Interviewer: Which surface does the binder cover? The target is an anti-sigma factor antagonist from Bacillota, and the binder is a 70-residue minibinder.

Target sequence: MNISSQKQGADLYIYLSGELDEYNASLVRDKVDALIDANISSERVIVNLAGVKFMDSTGIGFLIGRYKKLKRCSTPMYIQEPNLNADKILNISGIYSLIPKL

Starting binder: MPNLTPEEKIIQKILKRGSKPDIRELLKKYPPEEVKRKALEHARRTGREGFDEYGDDFLDFLIERVLKEQ

A model of the two together, with the target as the first chain:
Amino acid sequence: MNISSQKQGADLYIYLSGELDEYNASLVRDKVDALIDANISSERVIVNLAGVKFMDSTGIGFLIGRYKKLKRCSTPMYIQEPNLNADKILNISGIYSLIPKL
Amino acid sequence: MPNLTPEEKIIQKILKRGSKPDIRELLKKYPPEEVKRKALEHARRTGREGFDEYGDDFLDFLIERVLKEQ
């Protein structure tokens, strides 16, 4: 799993590429949370999933955990560019009612 | 493929895709915390030992959503 970020104006973009699983999820969490902490003044955080091929319950739990963290900071979170299969799984879970898709 | 009981098949569907009808089925038999505990135990037994942290958030979200709809 590769993680990169970019600030565009007041928005923090976090790009995830590869597979998120229970074996790498702690490392991915720590890196993403560090990026959020370093950019806490951002008005929005956008998690871009273009590089993520598969979405499952581990990935959904990861996203919800980041949402809970950002909610404590009153920072809106968004999902961007899930592929077709990931989009279906995220939609069925109901996560978009919590974390809107851009 | 493992030979899963009907209840274990329901749990596996929940863990794979977060199916609301499958959560409702377990809630007919068990209180929410026991549903979560059974699902996390199943994940651990089936080789997903690191799932507990993210599974807790996932299952809390899913169960709360189903309960709000009732």
């Amino acid at each position: 799993m590769n993680i990169s970020s970019q600030k565009q104006g007041a928005d923090l973009y976090i790009y995830l590429s590869g597979e998120l699983d229970e074996y790498n999820a702690s490392l991915v969490r720590d890196k993403v949370d560090a990026l959020i902490d370093a950019n806490i003044s951002s008005e929005r955080v956008i998690v871009n999933l273009a590089g993520v091929k598969f979405m499952d319950s581990t990935g959904i739990g990861f996203l919800i955990g980041r949402y809970k963290k950002l909610k404590r900071c009153s920072t809106p979170m968004y999902i961007q560019e899930p592929n077709l299969n990931a989009d279906k799984i995220l939609n069925i879970s109901g996560i978009y009612s919590l974390i809107p898709k851009l | 493929m493992p030979n899963l009981t009907p209840e274990e098949k329901i749990i596996q569907k929940i863990l794979k895709r977060g199916s609301k009808p499958d959560i409702r089925e377990l809630l007919k038999k068990y209180p929410p915390e026991e549903v979560k505990r059974k699902a996390l135990e199943h994940a651990r037994r089936t080789g997903r030992e690191g799932f507990d942290e993210y599974g807790d958030d996932f299952l809390d979200f899913l169960i709360e959503r189903v309960l709000k709809e009732q």

Designer: It covers a mostly helical face, with a nonpolar middle around target I60, G61, F62 and I64 and charged residues such as E22, R29 and K68 nearby. The binder meets it mainly through its fourth helix and the preceding loop. All the complexes are models, and every outcome is a prediction drawn from them, not a measurement.

Interviewer: What does R48->N/Y54->K/R65->E do to the binder?

Designer: Loop residue R48 forms a salt bridge with target E22 and hydrogen bonds with S57 and T58. On the fourth helix, Y54 covers target A25, T58, G61 and F62, while R65 meets target S93 and G94. The mutant ranks far lower than the start. No reliable pose emerges; burying lysine may be costly, but the edits cannot be separated.

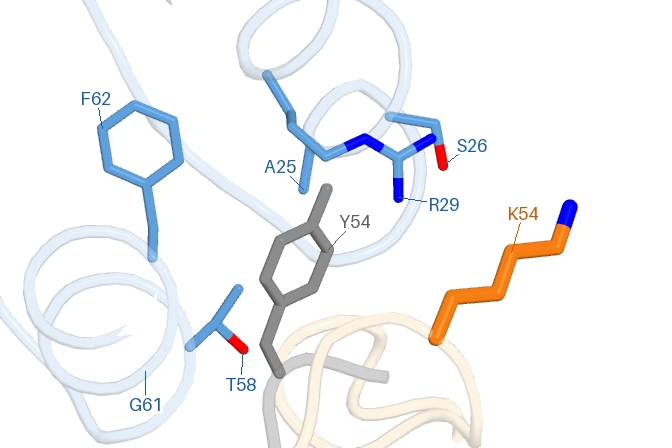
Y54->K overlaid on the earlier pose near target A25, T58 and F62, with the old side chain gray, the new one orange and target residues blue. Here and below, any dashes link polar atoms that lie close in one sampled model; some don't hold up in repeat predictions, and the text doesn't count them.

Interviewer: And Y54->V alone?

Designer: Besides covering that patch, the tyrosine hydrogen bonds to the backbone of target A25. Valine comes out ahead in the prediction, giving us the current lead. It keeps the packing without the bond, and binder D57 gains contact with target G61. The patch probably values nonpolar contact more than a hydroxyl.

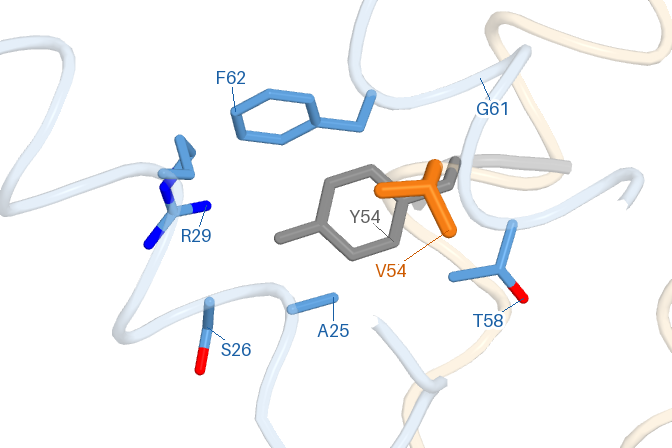
Y54->V beside target A25, T58, G61 and F62.

Interviewer: What about F51->I/V54->H/F58->A?

Designer: In the fourth helix, F51 rests against target S57, V54 against the A25 patch, and F58 against target S57 and I60. This ranks lower than the current lead. Its placement is uncertain, so lost packing and histidine's polarity are only possible causes.

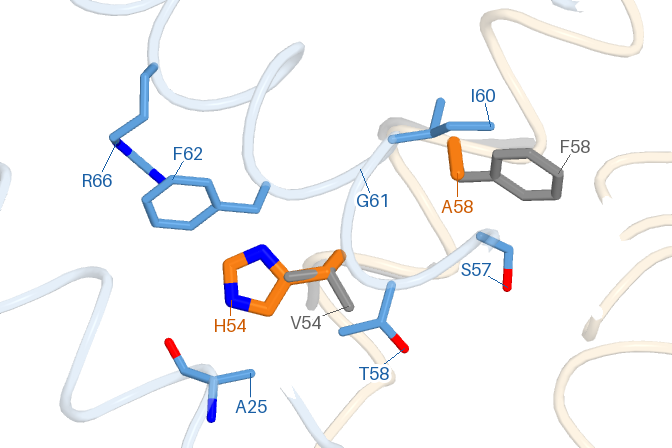
V54->H/F58->A near target A25, S57, I60 and F62.

Interviewer: How does F51->M/V54->A/D57->E fare?

Designer: F51 and V54 sit as before, and D57, on the same helix, touches target G61 and I64 and pairs with K68. The modelled interaction gets weaker. E57 keeps that pairing, but M51 moves to target E22, A54 loses target A25 and F62, and the salt bridges to target E22 and R29 vanish, though binder E53 finds target R66. Alanine may underfill the patch.

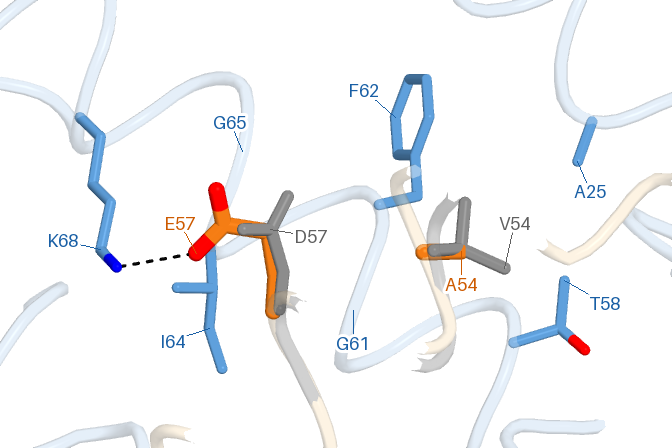
D57->E/V54->A near target A25, G61, I64 and K68.

Interviewer: What happens with K20->R?

Designer: K20, in the second helix, only grazes target I92 and S93. The ranking is essentially unchanged, so the current lead stays. Arginine hydrogen bonds to both backbones, perhaps gaining little over bonds to water.

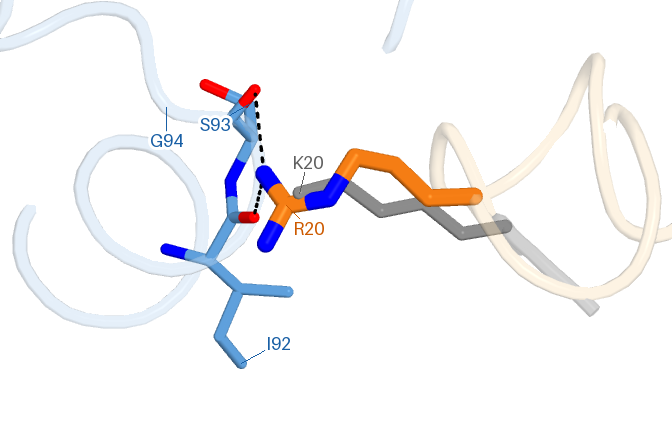
K20->R beside target I92, S93 and G94.

Interviewer: And R48->F?

Designer: Here R48 lies against target E22, pairs with its charge and hydrogen bonds to T58. The mutant falls far behind in the prediction. It has no dependable pose, plausibly because a rigid, uncharged ring suits this polar edge poorly.

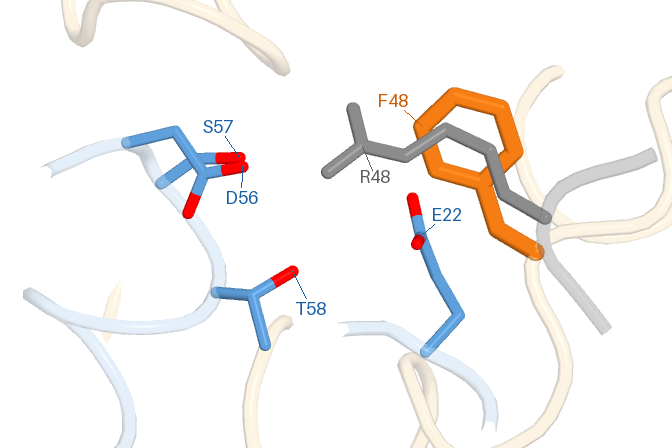
R48->F near target E22, D56, S57 and T58.

Interviewer: What about R48->Y?

Designer: It replaces the same arginine at target E22 and T58. Predicted affinity is far lower. The placement is again unresolved, suggesting that a hydroxyl does not make a ring acceptable here.

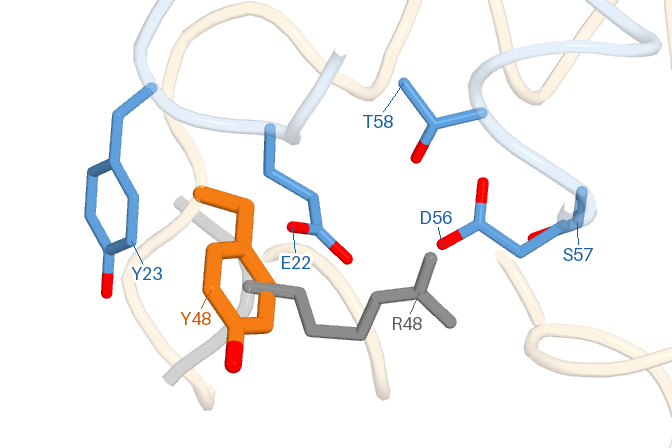
R48->Y near target E22, Y23, D56 and T58.

Interviewer: Where does V54->Y/F58->A/R65->E land?

Designer: V54 covers the A25 patch, F58 meets target S57 and I60, and R65 touches target G94 and bonds to S97. It ranks lower. Y54 regains its backbone bond, but A58 keeps only target I60, and E65 hardly reaches the surface. Any of these edits could contribute.

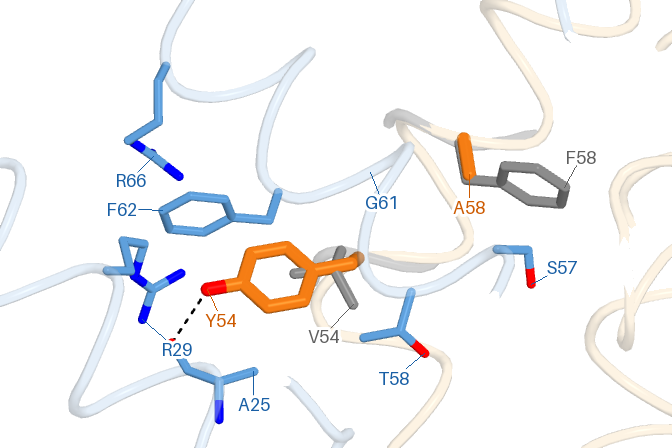
V54->Y/F58->A near target A25, R29, S57 and F62.

Interviewer: And M1->P/K20->R/V54->F?

Designer: M1, at the binder's tip, has no lasting contact, K20 grazes target I92 and S93, and V54 occupies its patch. The modelled interaction gets stronger, and all three edits enter the current lead. F54 extends the packing to target S26 and R29, R20 bonds to the backbone of target I92, and P1 stays free. A broader nonpolar side chain plausibly helps, since K20->R alone changes little, but it is not isolated.

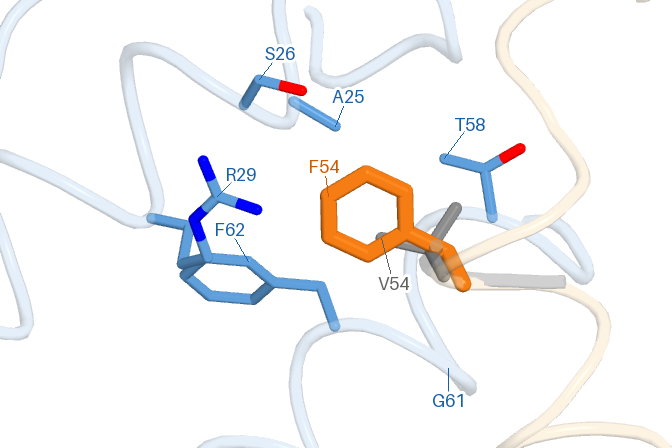
V54->F among target A25, S26, R29, T58, G61 and F62.

Interviewer: What comes of K16->A/G18->K/F51->I?

Designer: K16, in the first helix, skims target D56 and S57, loop residue G18 skims target I92 and S93, and F51 lies on target S57 and T58. This comes out far behind in the prediction. The binder shifts, none of the new residues holds a contact, and bonds to target I92 and Y23 disappear. Losing the ring may remove a support.

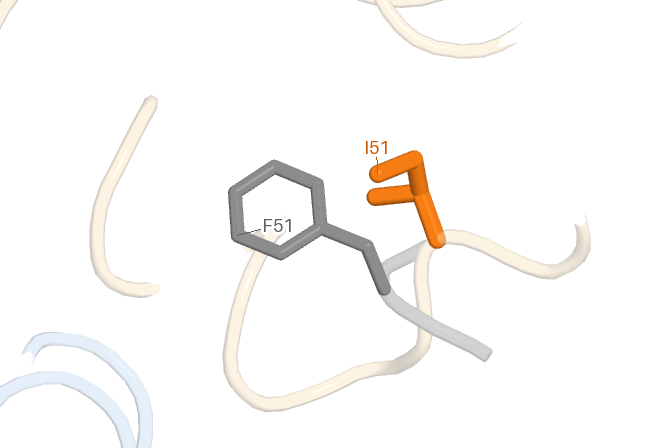
F51->I with the old binder overlaid on the new pose and no target residue near enough to draw.

Interviewer: And G18->S/G47->L/F51->T?

Designer: G18 and F51 sit as just described, and the backbone of loop residue G47 bonds to target Y23. The mutant ranks far lower. With no clear pose, I can only suggest that the loop needs glycine's flexibility or that threonine covers too little.

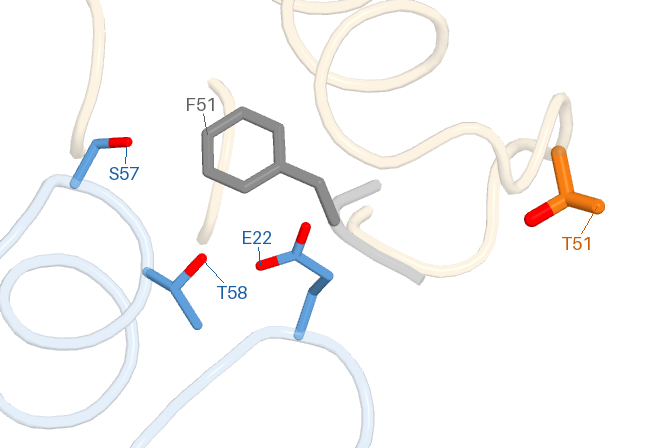
F51->T overlaid on the earlier pose near target E22, S57 and T58.

Interviewer: What does D57->W do?

Designer: The aspartate touches target I64 and forms a salt bridge with K68. The modelled interaction gets much weaker. No convincing complex forms; tryptophan removes the charge pairing and may crowd the target helix.

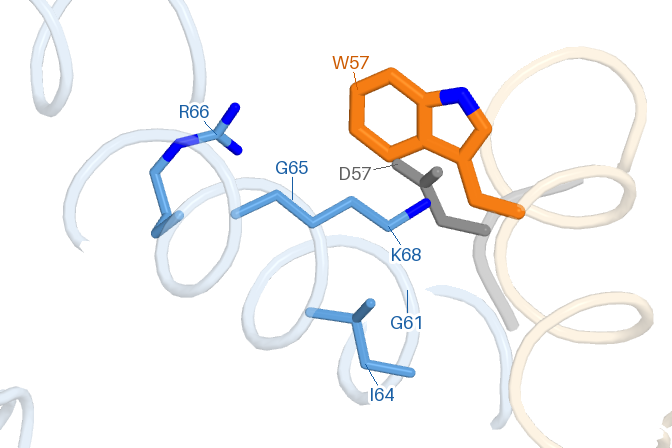
D57->W near target G61, I64, G65 and K68.

Interviewer: How about R48->A?

Designer: In the current lead, R48 pairs with target E22 and D56 and bonds to S57 and T58. Predicted affinity is lower. Alanine scarcely reaches E22, and binder G47 loses its bond to target Y23. A small residue seems less disruptive here than a ring, although those edits are made on an earlier lead.

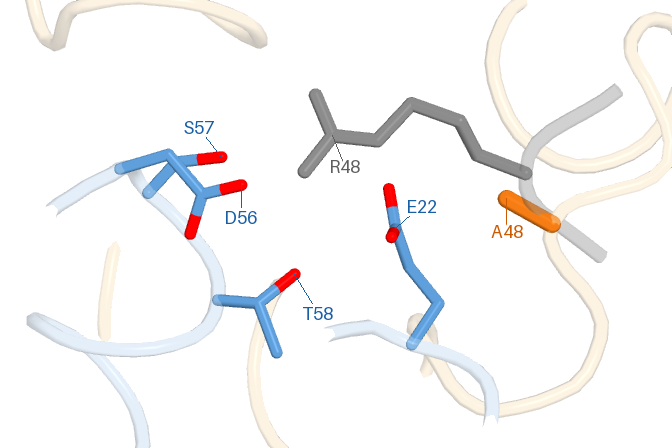
R48->A near target E22, D56, S57 and T58.

Interviewer: And F51->Y/F54->E/F61->L?

Designer: F51 covers target S57 and T58, F54 fills the A25 patch, and F61, further along the helix, meets target I64, G94, I95 and L98. The prediction puts this far behind. Its pose is unreliable; a charge in the largely nonpolar patch is one likely cost.

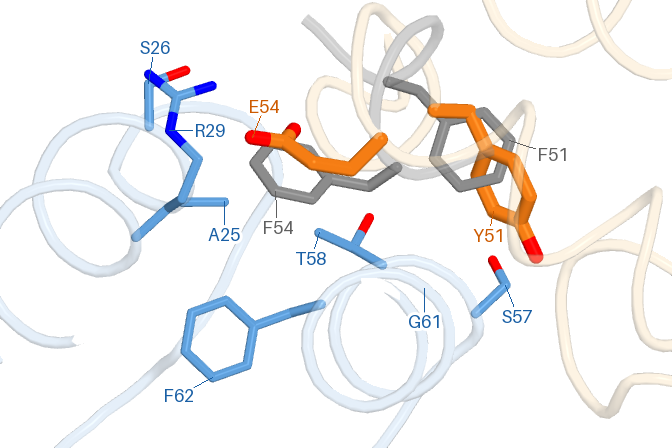
F54->E/F51->Y overlaid on the earlier pose near target A25, R29, S57 and F62.

Interviewer: What about G18->A?

Designer: The glycine only brushes target I92 and S93. Alanine ranks higher and joins the current lead. It settles against target S93, and binder D57 regains target G61. The methyl group may fill a small gap or steady the loop.

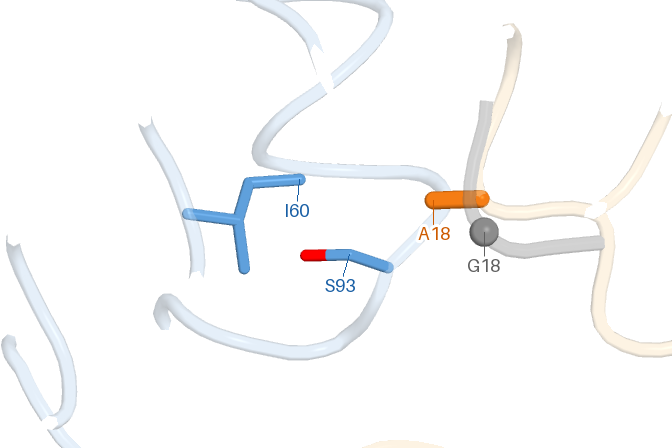
G18->A beside target I60 and S93.

Interviewer: How does L15->A/R48->Y/F54->L compare?

Designer: The backbone of L15, in the first helix, bonds to target S57, R48 engages target E22, D56, S57 and T58, and F54 fills its patch. Predicted affinity is much lower. There is no trustworthy pose to inspect. R48->Y is damaging alone and could suffice, so we learn little about the others.

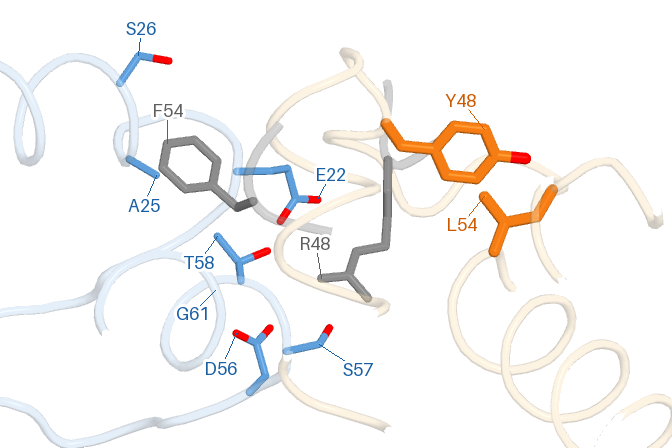
F54->L/R48->Y overlaid on the earlier pose near target E22, A25, D56 and T58.

Interviewer: And Q12->E/K16->R/F58->V?

Designer: In the first helix, Q12 makes no steady contact and K16 skims target D56, while F58 lies on target S57 and I60. The mutant comes out ahead in the prediction and becomes the current lead. V58 adds target G61, E12 stays free, and R16 makes only glancing contacts. The backbones of binder I14 and A18 now bond to target S57, while R48 loses its salt bridges and its bond to that serine. The smaller valine may let the binder settle closer, but the credit belongs to the set.

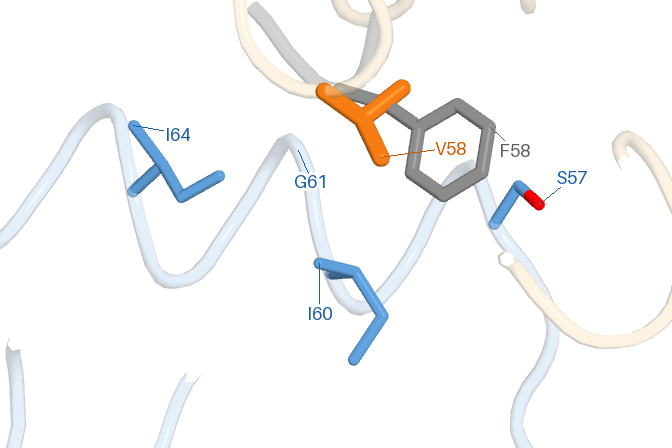
F58->V beside target S57, I60, G61 and I64.

Interviewer: What happens with L15->R/R20->K/F51->R?

Designer: L15 bonds through its backbone to target S57, R20 bonds to the backbones of target I92 and S93, and F51 covers target S57 and T58. It ranks far lower. No settled pose appears, so contacts cannot explain it, though new charges around target S57 may be hard to accommodate.

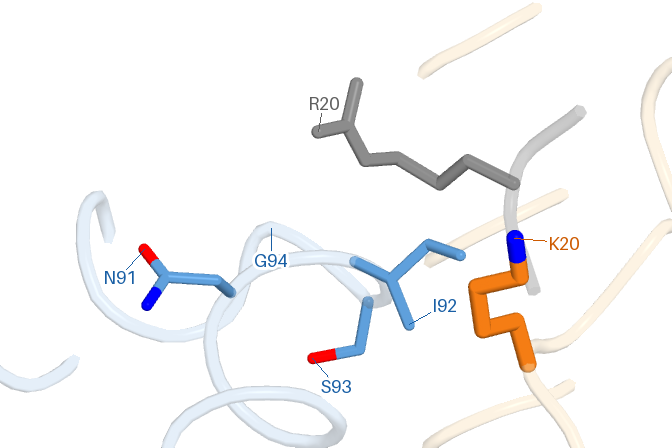
R20->K overlaid on the earlier pose near target N91, I92, S93 and G94.

Interviewer: Which design is best overall?

Designer: The one carrying M1->P/Q12->E/K16->R/G18->A/K20->R/Y54->F/F58->V. It ranks far higher than the start, and its interface is predicted with confidence.

Final binder: PPNLTPEEKIIEKILRRASRPDIRELLKKYPPEEVKRKALEHARRTGREGFDEFGDDVLDFLIERVLKEQ

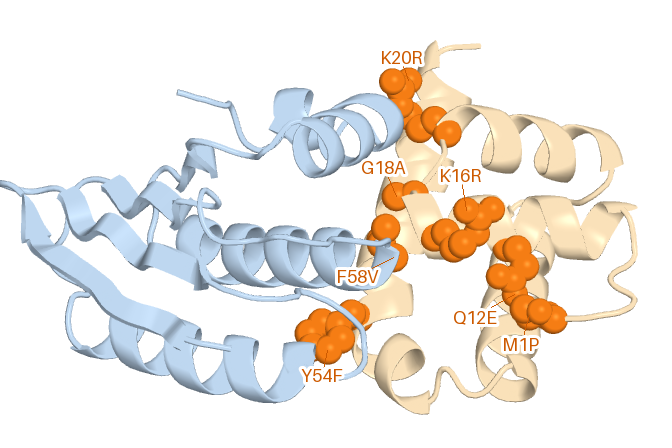
The final complex, with the target pale blue, the binder pale orange and side chains that differ from the start as orange spheres.

Interviewer: So what does this target want from a binder?

Designer: The predictions favor a nonpolar face on the binder's fourth helix: phenylalanine at 54 over target A25 and F62, F51 over target S57 and T58, a compact valine at 58, and F61 against target I64, I95 and L98. The evidence for those particular side chains comes from combined edits. Alongside them, binder E53 and D57 pair with target R29 and K68.

They also favor alanine at binder position 18, in a stretch whose backbone bonds to target S57, with R20 reaching the backbone of target I92 and S93. Arginine is the best residue tried at 48, even though the final model keeps only its packing against target E22.

They disfavor aromatic rings or alanine at 48 and tryptophan at 57. Mutants that put a charge at 54, replace F51 or shrink 58 to alanine also fall behind, though always in company with other edits.